Target: DUF7053 domain-containing protein from Diaporthales

Target sequence: MAKDQTLQYTTEVKGNVTAEQAVAALQDHQFFLDTDPNLISSRTDTLPKDGKLHTIPEAVQAIKKGDTRCYEVVDKVPGVALFAKLLPGLGTITNHYQITDTNDGIFVYLQAALGVSQERRWEVVEDKDGLCIVEYVTISCSRLLYESVKGQQDAHWKDVHGQYARKMGGEVGNQYSS

Starting binder: GLDLPEAIRALNFAVLSAGDIDTARRISDKVLEVIAARAGDDDDDTVEQIHERARELLDELAS

Folding the sequences together gives this model.
């Protein structure tokens, strides 16, 4: 498995949405947590898992605004019809988020159990063709888990980006990934 | 019949709910029991493959 392959997800935002409005929407940390379709609960102002803040990439560190905020999130396990009734008390997944605002969006580090982690870089991009939100995702985990973890991202990203487009006061345009 | 990709996804997400390797082994055993209970006559190869996959996953996570 190629280590640290970065996935990219892009959504064009139509309408009279400024870059500043888009950045402000991305920097609403509670909204970021609430886009999770499996969310049960979240806790703010938590300590980082194992007492350690993640080392933010140098390029992101250069555009950082303010301190990293930490959250604990409890999610329900994504439903699989085969097991929903036969394994009550399976389960919740506890994730630890570290979210850092940047000049053009946010940087998010997610840490889960069993060696699963993710880096997410969200940025607003504005050019002559309009405004986009771009999400870069790097998944680190066992090669045996990778396709399942990536599959969840692939199944949900368009809906999540759509929620952001509407929060910004715009409409969803073209959406594409690589 | 059992769908192997679906069974693998179920195993993976169940294991991801574990906070540590010992809990992951117990969850895996329960998942394998449910799969075996639902298996039909034509599912022997799929059941063997999911058992092998569970062993591989738990061994990798334990290392």
């Amino acid at each position: 498995m190629a280590k640290d392959q970065t996935l990219q997800y892009t959504t064009e935002v139509k309408g009279n949405v400024t870059a500043e409005q888009a950045v402000a929407a991305l920097q609403d940390h509670q909204f970021f947590l609430d886009t999770d379709p499996n969310l049960i609960s979240s806790r703010t102002d938590t300590l980082p898992k194992d007492g350690k803040l993640h080392t933010i990439p140098e390029a992101v560190q250069a555009i950082k605004k303010g301190d990293t905020r930490c959250y604990e999130v409890v999610d329900k396990v994504p439903g699989v019809a085969l097991f929903a009734k036969l394994l009550p008390g399976l389960g919740t997944i506890t994730n630890h988020y570290q979210i850092t605002d940047t000049n053009d969006g946010i940087f998010v580090y997610l840490q889960a159990a069993l060696g699963v982690s993710q880096e997410r870089r969200w940025e607003v991009v504005e050019d002559k063709d309009g405004l986009c939100i771009v999400e870069y995702v790097t998944i680190s985990c066992s090669r045996l888990l990778y396709e399942s973890v990536k599959g969840q991202q692939d199944a949900h990203w368009k809906d999540v980006h759509g929620q952001y487009a509407r929060k910004m006061g715009g409409e969803v345009g073209n959406q594409y990934s690589s | 019949g059992l769908d192997l990709p679906e069974a693998i996804r179920a195993l993976n997400f169940a294991v991801l709910s574990a906070g540590d390797i010992d809990t992951a082994r117990r969850i895996s055993d329960k998942v394998l029991e449910v799969i075996a209970a639902r298996a039909g006559d034509d599912d022997d190869d799929t059941v063997e493959q999911i058992h092998e996959r569970a062993r591989e996953l738990l061994d990798e996570l334990a290392s």

Every structure and outcome here is computed, and none is measured.

## Mutant 1: L57F

L57, in the binder's third helix, rests against the target's L144 and L145. How is L57F predicted to alter the interaction, compared with the starting binder, our first incumbent?

Result: The predicted interaction is greatly diminished. No reliable bound arrangement emerges. Leucine and phenylalanine are both hydrophobic, so the likely problem is shape: a rigid ring may not fit against these two target leucines.

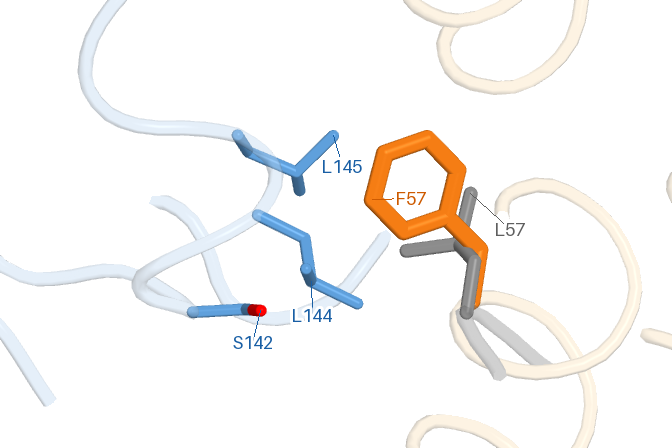
L57F beside the target's S142, L144 and L145, with the old side chain in gray, the new one in orange and target residues in blue. Only one of the repeated predictions is pictured each time, with dashes for its possible hydrogen bonds; only those that persist from model to model count as bonds in the text.

## Mutant 2: A14E

A14, in the binder's first helix, just grazes the target's L90. Is A14E likely to strengthen binding?

Result: No, it is predicted to weaken binding sharply, and the mutant cannot be placed with confidence. Glutamate brings both bulk and charge next to a hydrophobic side chain, and either could be costly.

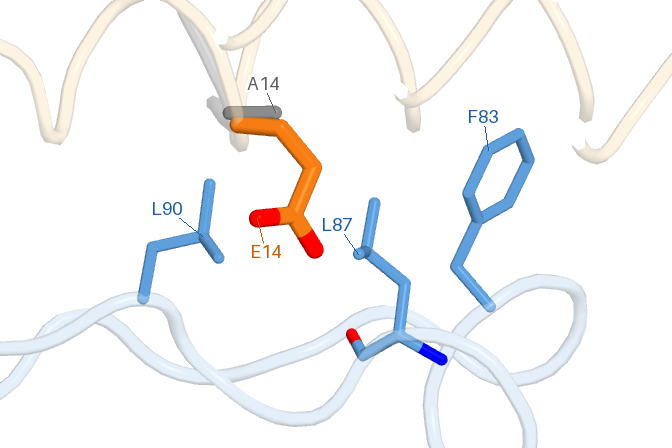
A14E with the target's F83, L87 and L90.

## Mutant 3: S17T and I50M

The binder's S17, in helix 1, brushes the target's V77 and the stretch from L90 to I93. I50, in helix 3, has no lasting contact with the target. How would S17T and I50M together change engagement?

Result: They strengthen predicted engagement, and this mutant becomes the incumbent. T17 settles against the target's L90, G91 and T92, while M50 stays out of the interface. The binder's L16 stops packing against target L145, and its R53 against target L144. Threonine's extra methyl group may fill space along the loop, but the edits came together, so neither can be credited alone.

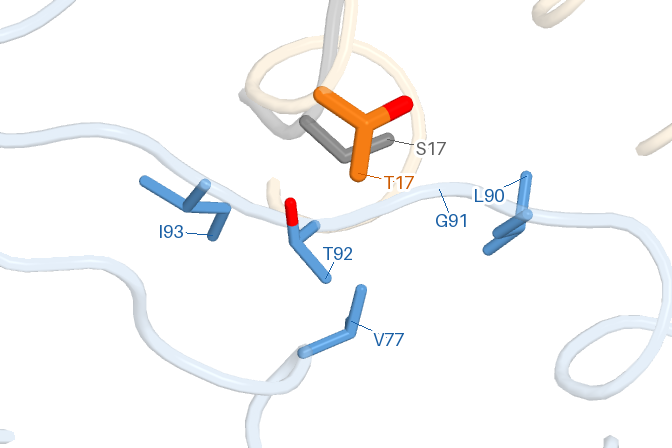
S17T with the target's V77, L90, G91, T92 and I93.

## Mutant 4: E6Q and A14S

In the incumbent's first helix, E6 lies against the target's L82, and A14 now sits snugly on its L90. True or false: with E6Q and A14S, the binder is predicted to bind less well than the incumbent.

Result: True, and by a wide margin. The model yields no trustworthy complex. Serine puts a hydroxyl at a hydrophobic contact and favors helices less than alanine does, but the charge removed at position 6 could also matter.

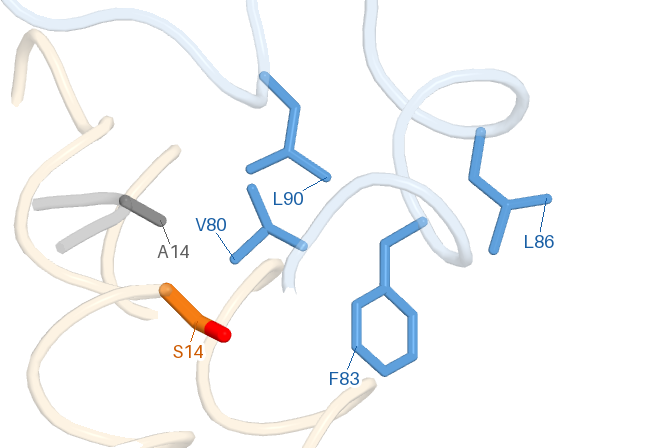
A14S with the target's V80, F83, L86 and L90.

## Mutant 5: G19K

G19, in the loop between the binder's first two helices, has no regular partner on the target. Is G19K expected to increase affinity?

Result: No, a large decrease is expected, and the binder's placement becomes uncertain. The contacts do not explain this result.

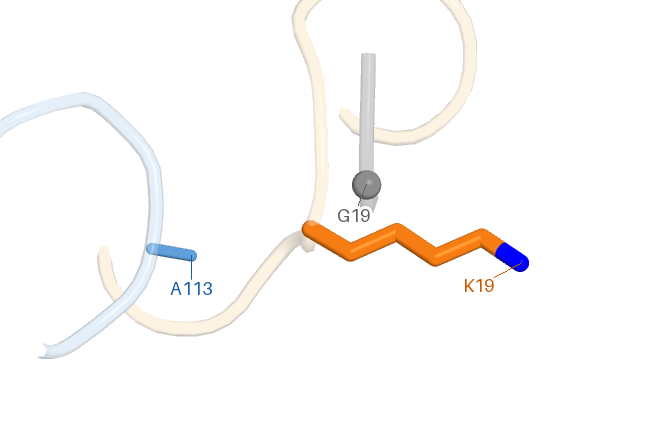
G19K with the target's A113.

## Mutant 6: I8V and I35V

The binder's I8, in helix 1, only skims the target's S148, while I35, in helix 2, presses on its F83. How should the mutant with I8V and I35V rank against the incumbent?

Result: Far below it in predicted binding, with no dependable bound structure. Each edit removes one carbon, which might loosen the contact with target F83 or the packing between the binder's helices. The two effects cannot be separated.

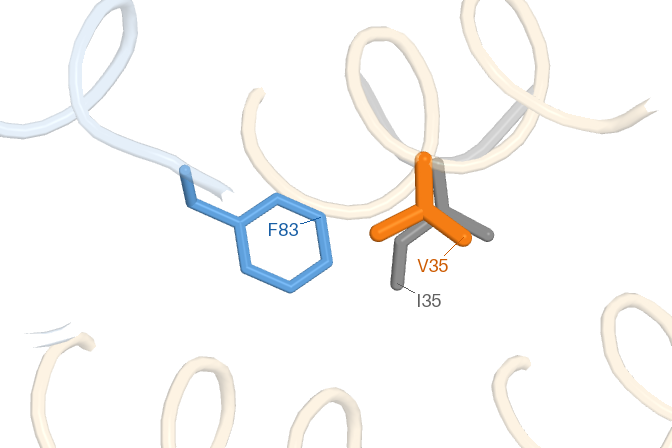
I35V with the target's F83, the mutant laid onto the earlier design's pose.

## Mutant 7: I21V

I21, near the start of the binder's second helix, makes no sustained contact with the target. How does I21V alter the interaction?

Result: The predicted interaction is much diminished, and no convincing complex forms in the model. Target contacts offer no explanation, though the longer side chain may help support the binder's own fold.

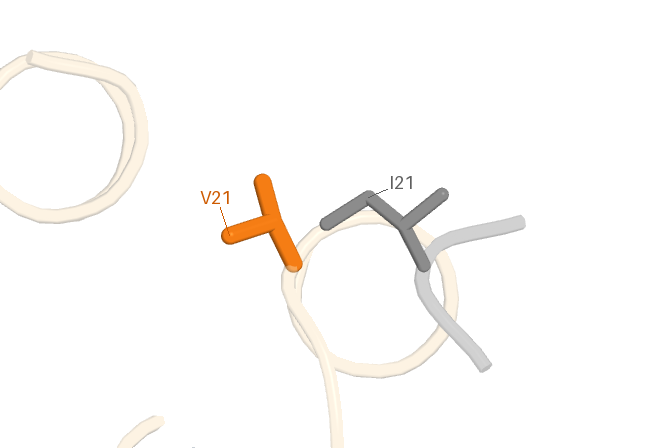
I21V, with no target residue close enough to be drawn.

## Mutant 8: R53W

The binder's R53, in helix 3, forms a hydrogen bond to the backbone of the target's L144. Is R53W likely to strengthen binding?

Result: Yes, the prediction improves, and R53W joins S17T and I50M in the incumbent. The hydrogen bond is gone, and W53 instead packs against target L144. Covering that leucine with a broad aromatic ring appears to be worth more than the polar contact from a flexible arginine.

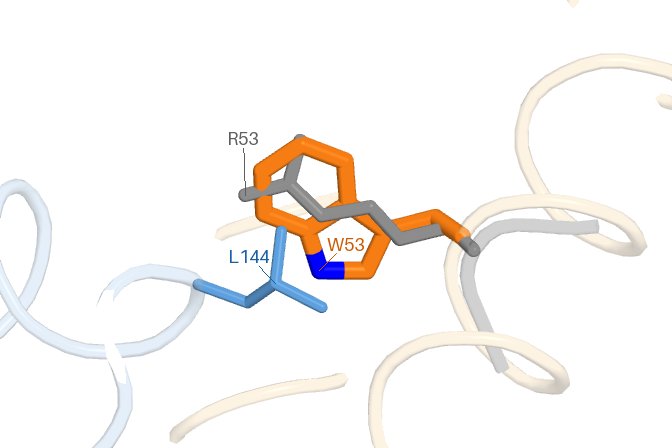
R53W with the target's L144.

## Mutant 9: E60F

E60, late in the binder's third helix, lies against the target's S142, forms a hydrogen bond with it, and makes a salt bridge with the target's R143. How would E60F change engagement?

Result: It severely weakens predicted engagement, leaving the bound position unresolved. Phenylalanine can make neither the hydrogen bond nor the salt bridge, which probably accounts for the loss. Trading a charged side chain for a ring suits position 53 but evidently not this more polar spot.

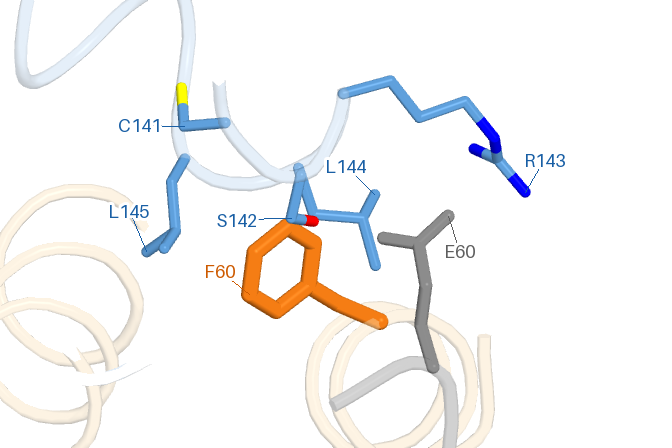
E60F with the target's S142, R143 and L144, the mutant laid onto the earlier design's pose.

## Mutant 10: D44A

The binder's D44, early in helix 3, has no consistent contact with the target. True or false: with D44A, the binder no longer binds as well as the incumbent.

Result: False, it is predicted to bind about as well, and the incumbent stays. A44 also keeps clear of the target, so the charge here seems dispensable.

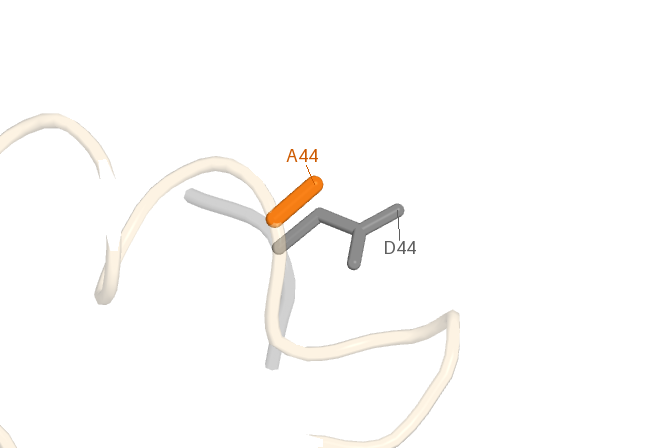
D44A, with no target residue near enough to show.

## Mutant 11: G19K

The binder's loop residue G19 still has no firm target contact. Now that the incumbent carries W53, is G19K expected to increase affinity?

Result: No, little change is expected, and the edit is not kept. K19 finds no partner on the target. The same edit was very costly in mutant 5, so lysine is not inherently unsuitable here. Perhaps W53 makes the modelled complex more tolerant, although the contacts do not show how.

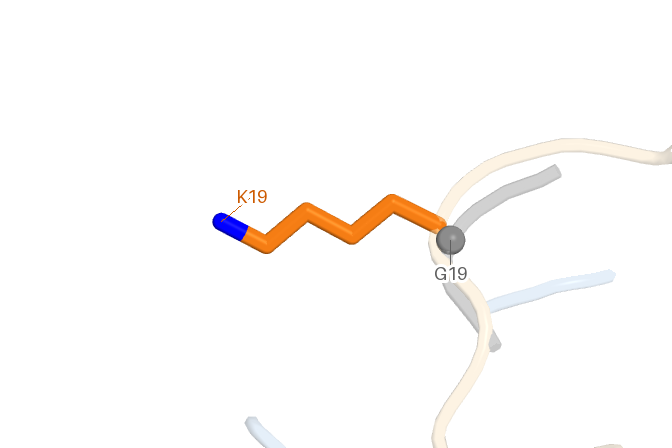
G19K, with no target residue close enough to appear.

## Mutant 12: G19K and T23E

Neither the binder's G19 nor its T23, in helix 2, holds on to the target. How should the mutant with G19K and T23E rank against the incumbent?

Result: About level in predicted binding, so the incumbent stands. Neither new side chain engages the target, which may be why both charges are tolerated. The binder's V34 loses its contact with target L87 at no evident cost.

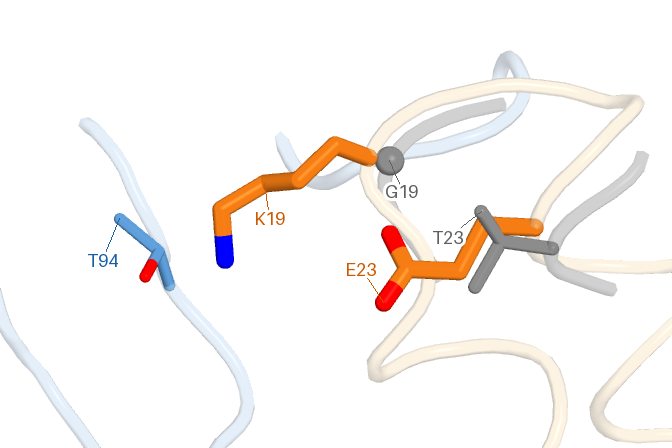
G19K and T23E with the target's T94.

## Mutant 13: A14I

The binder's A14 remains tucked against the target's L90. How does A14I alter the interaction?

Result: The predicted interaction is greatly diminished, even though I14 reaches the target's F83 as well as L90. Added contact does not guarantee a better fit, and the branched side chain may crowd the site. Glutamate, serine (alongside E6Q) and isoleucine have all fared badly here, suggesting a need for something both small and nonpolar.

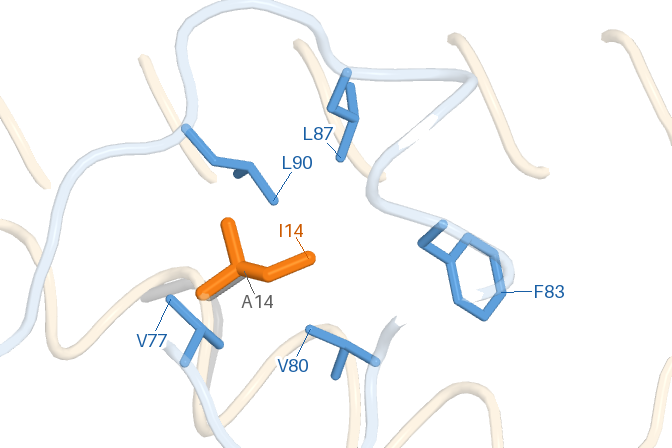
A14I with the target's V77, V80, F83, L87 and L90.

## Mutant 14: F13N and G19K

F13, in the binder's first helix, nestles against the target's P78, S148 and Q152, while G19 has no settled contact. Are F13N and G19K together likely to strengthen binding?

Result: No, predicted binding is far weaker. Neither N13 nor K19 holds the target, and the binder shifts. Its A10 loses target F83, T17 loses target T92, and V34 loses target L87. Since G19K alone was neutral in this incumbent, F13N is the likely cause: a small polar side chain cannot replace the ring's broad packing surface.

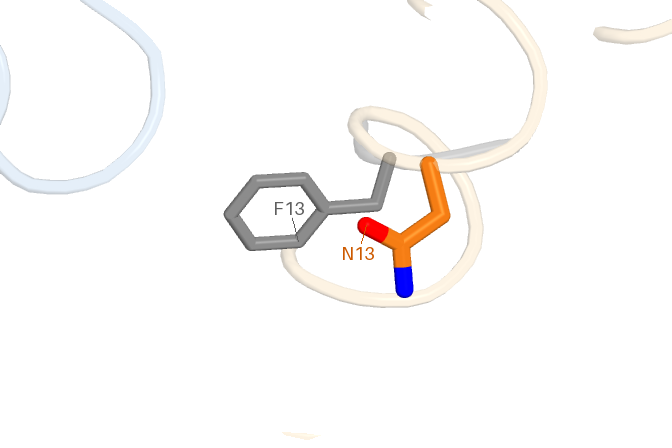
F13N, with the old binder laid onto the new pose and no target residue close enough to be drawn.

## Mutant 15: I21V and I35F

In the binder's second helix, I21 now lightly touches the target's L114, and I35 leans on its F83. How would I21V and I35F change engagement?

Result: They weaken predicted engagement substantially. V21 still grazes target L114, but F35 makes no lasting contact with the target. New contacts, from binder L16 to target L145 and from binder T17 to target V77, do not compensate. Losing the contact with F83 may hurt, but I21V alone was damaging in an earlier incumbent, so the blame cannot be assigned.

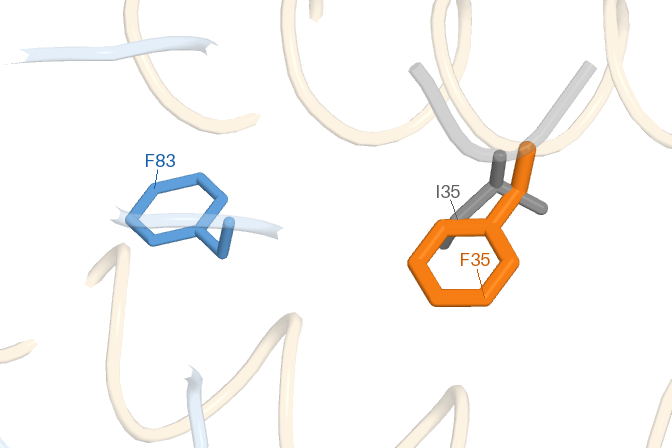
I35F with the target's F83.

## Mutant 16: R9P

R9, in the binder's first helix, makes only glancing contact with the target's S148. True or false: with R9P, the binder no longer binds as well as the incumbent.

Result: False, predicted binding is about the same, and the edit is not kept. P9 touches target S148 just as lightly, suggesting that arginine contributes little here. Proline often disrupts helices, and the contacts do not explain why it is tolerated.

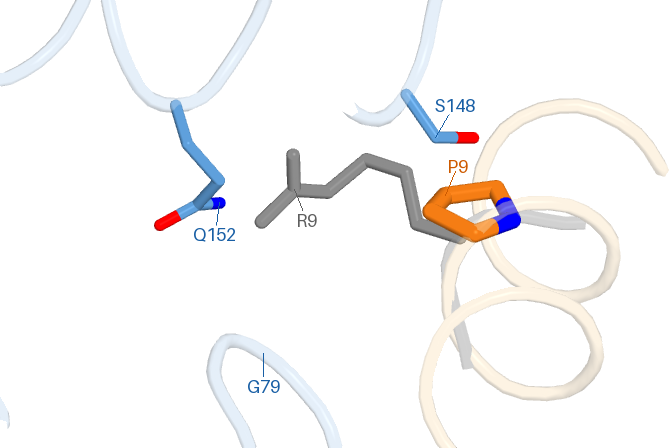
R9P with the target's G79, S148 and Q152.

## The final design

The best design is mutant 8, which carries S17T, I50M and R53W and ranks far above the starting binder in predicted binding. Its interface is modelled with confidence.

Final binder: GLDLPEAIRALNFAVLTAGDIDTARRISDKVLEVIAARAGDDDDDTVEQMHEWARELLDELAS

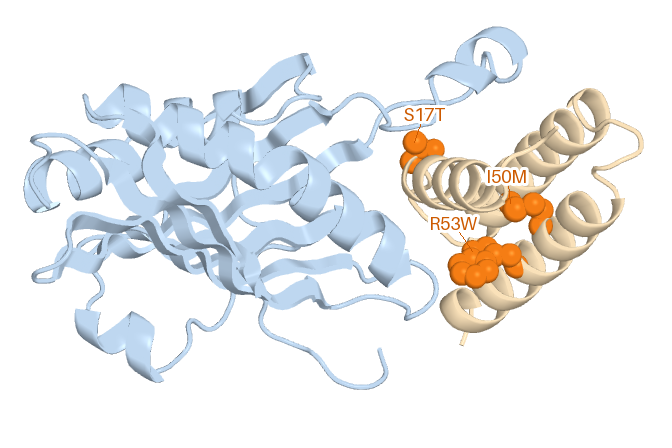
The whole final complex, with the target in pale blue, the binder in pale orange and the side chains that differ from the start as orange spheres.

## What this target wants

The predictions favor a closely fitted, mostly hydrophobic interface with a few polar anchors.

On the binder's first helix, they favor an aromatic ring at 13 against the target's P78, S148 and Q152, and alanine at 14 against its L90. Threonine at 17 fits along target residues 90 to 92, though it arrived together with I50M. The binder's N12 forms hydrogen bonds with target S148 and the backbone of target L144, and its A10 and L16 add hydrophobic packing, but none of these three was varied.

On the second helix, V31, V34, I35 and R38 cover the target's L82, F83, L86 and L87. Isoleucine is the safest choice at 35, although its replacements were tried only with other edits. The predictions also favor isoleucine at 21, despite its marginal contact.

On the third helix, they favor tryptophan at 53 over target L144, leucine at 57 against target L144 and L145, and glutamate at 60 to pair with target S142 and R143. The binder's L61, left untested, rests on target L114.

The predictions argue against bulk or polarity at binder position 14, removing the ring at 13, and placing phenylalanine at 57 or 60. The edits tried at 9, 19, 23 and 44 bring no predicted gain, and lysine at 19 is tolerated only once W53 is present.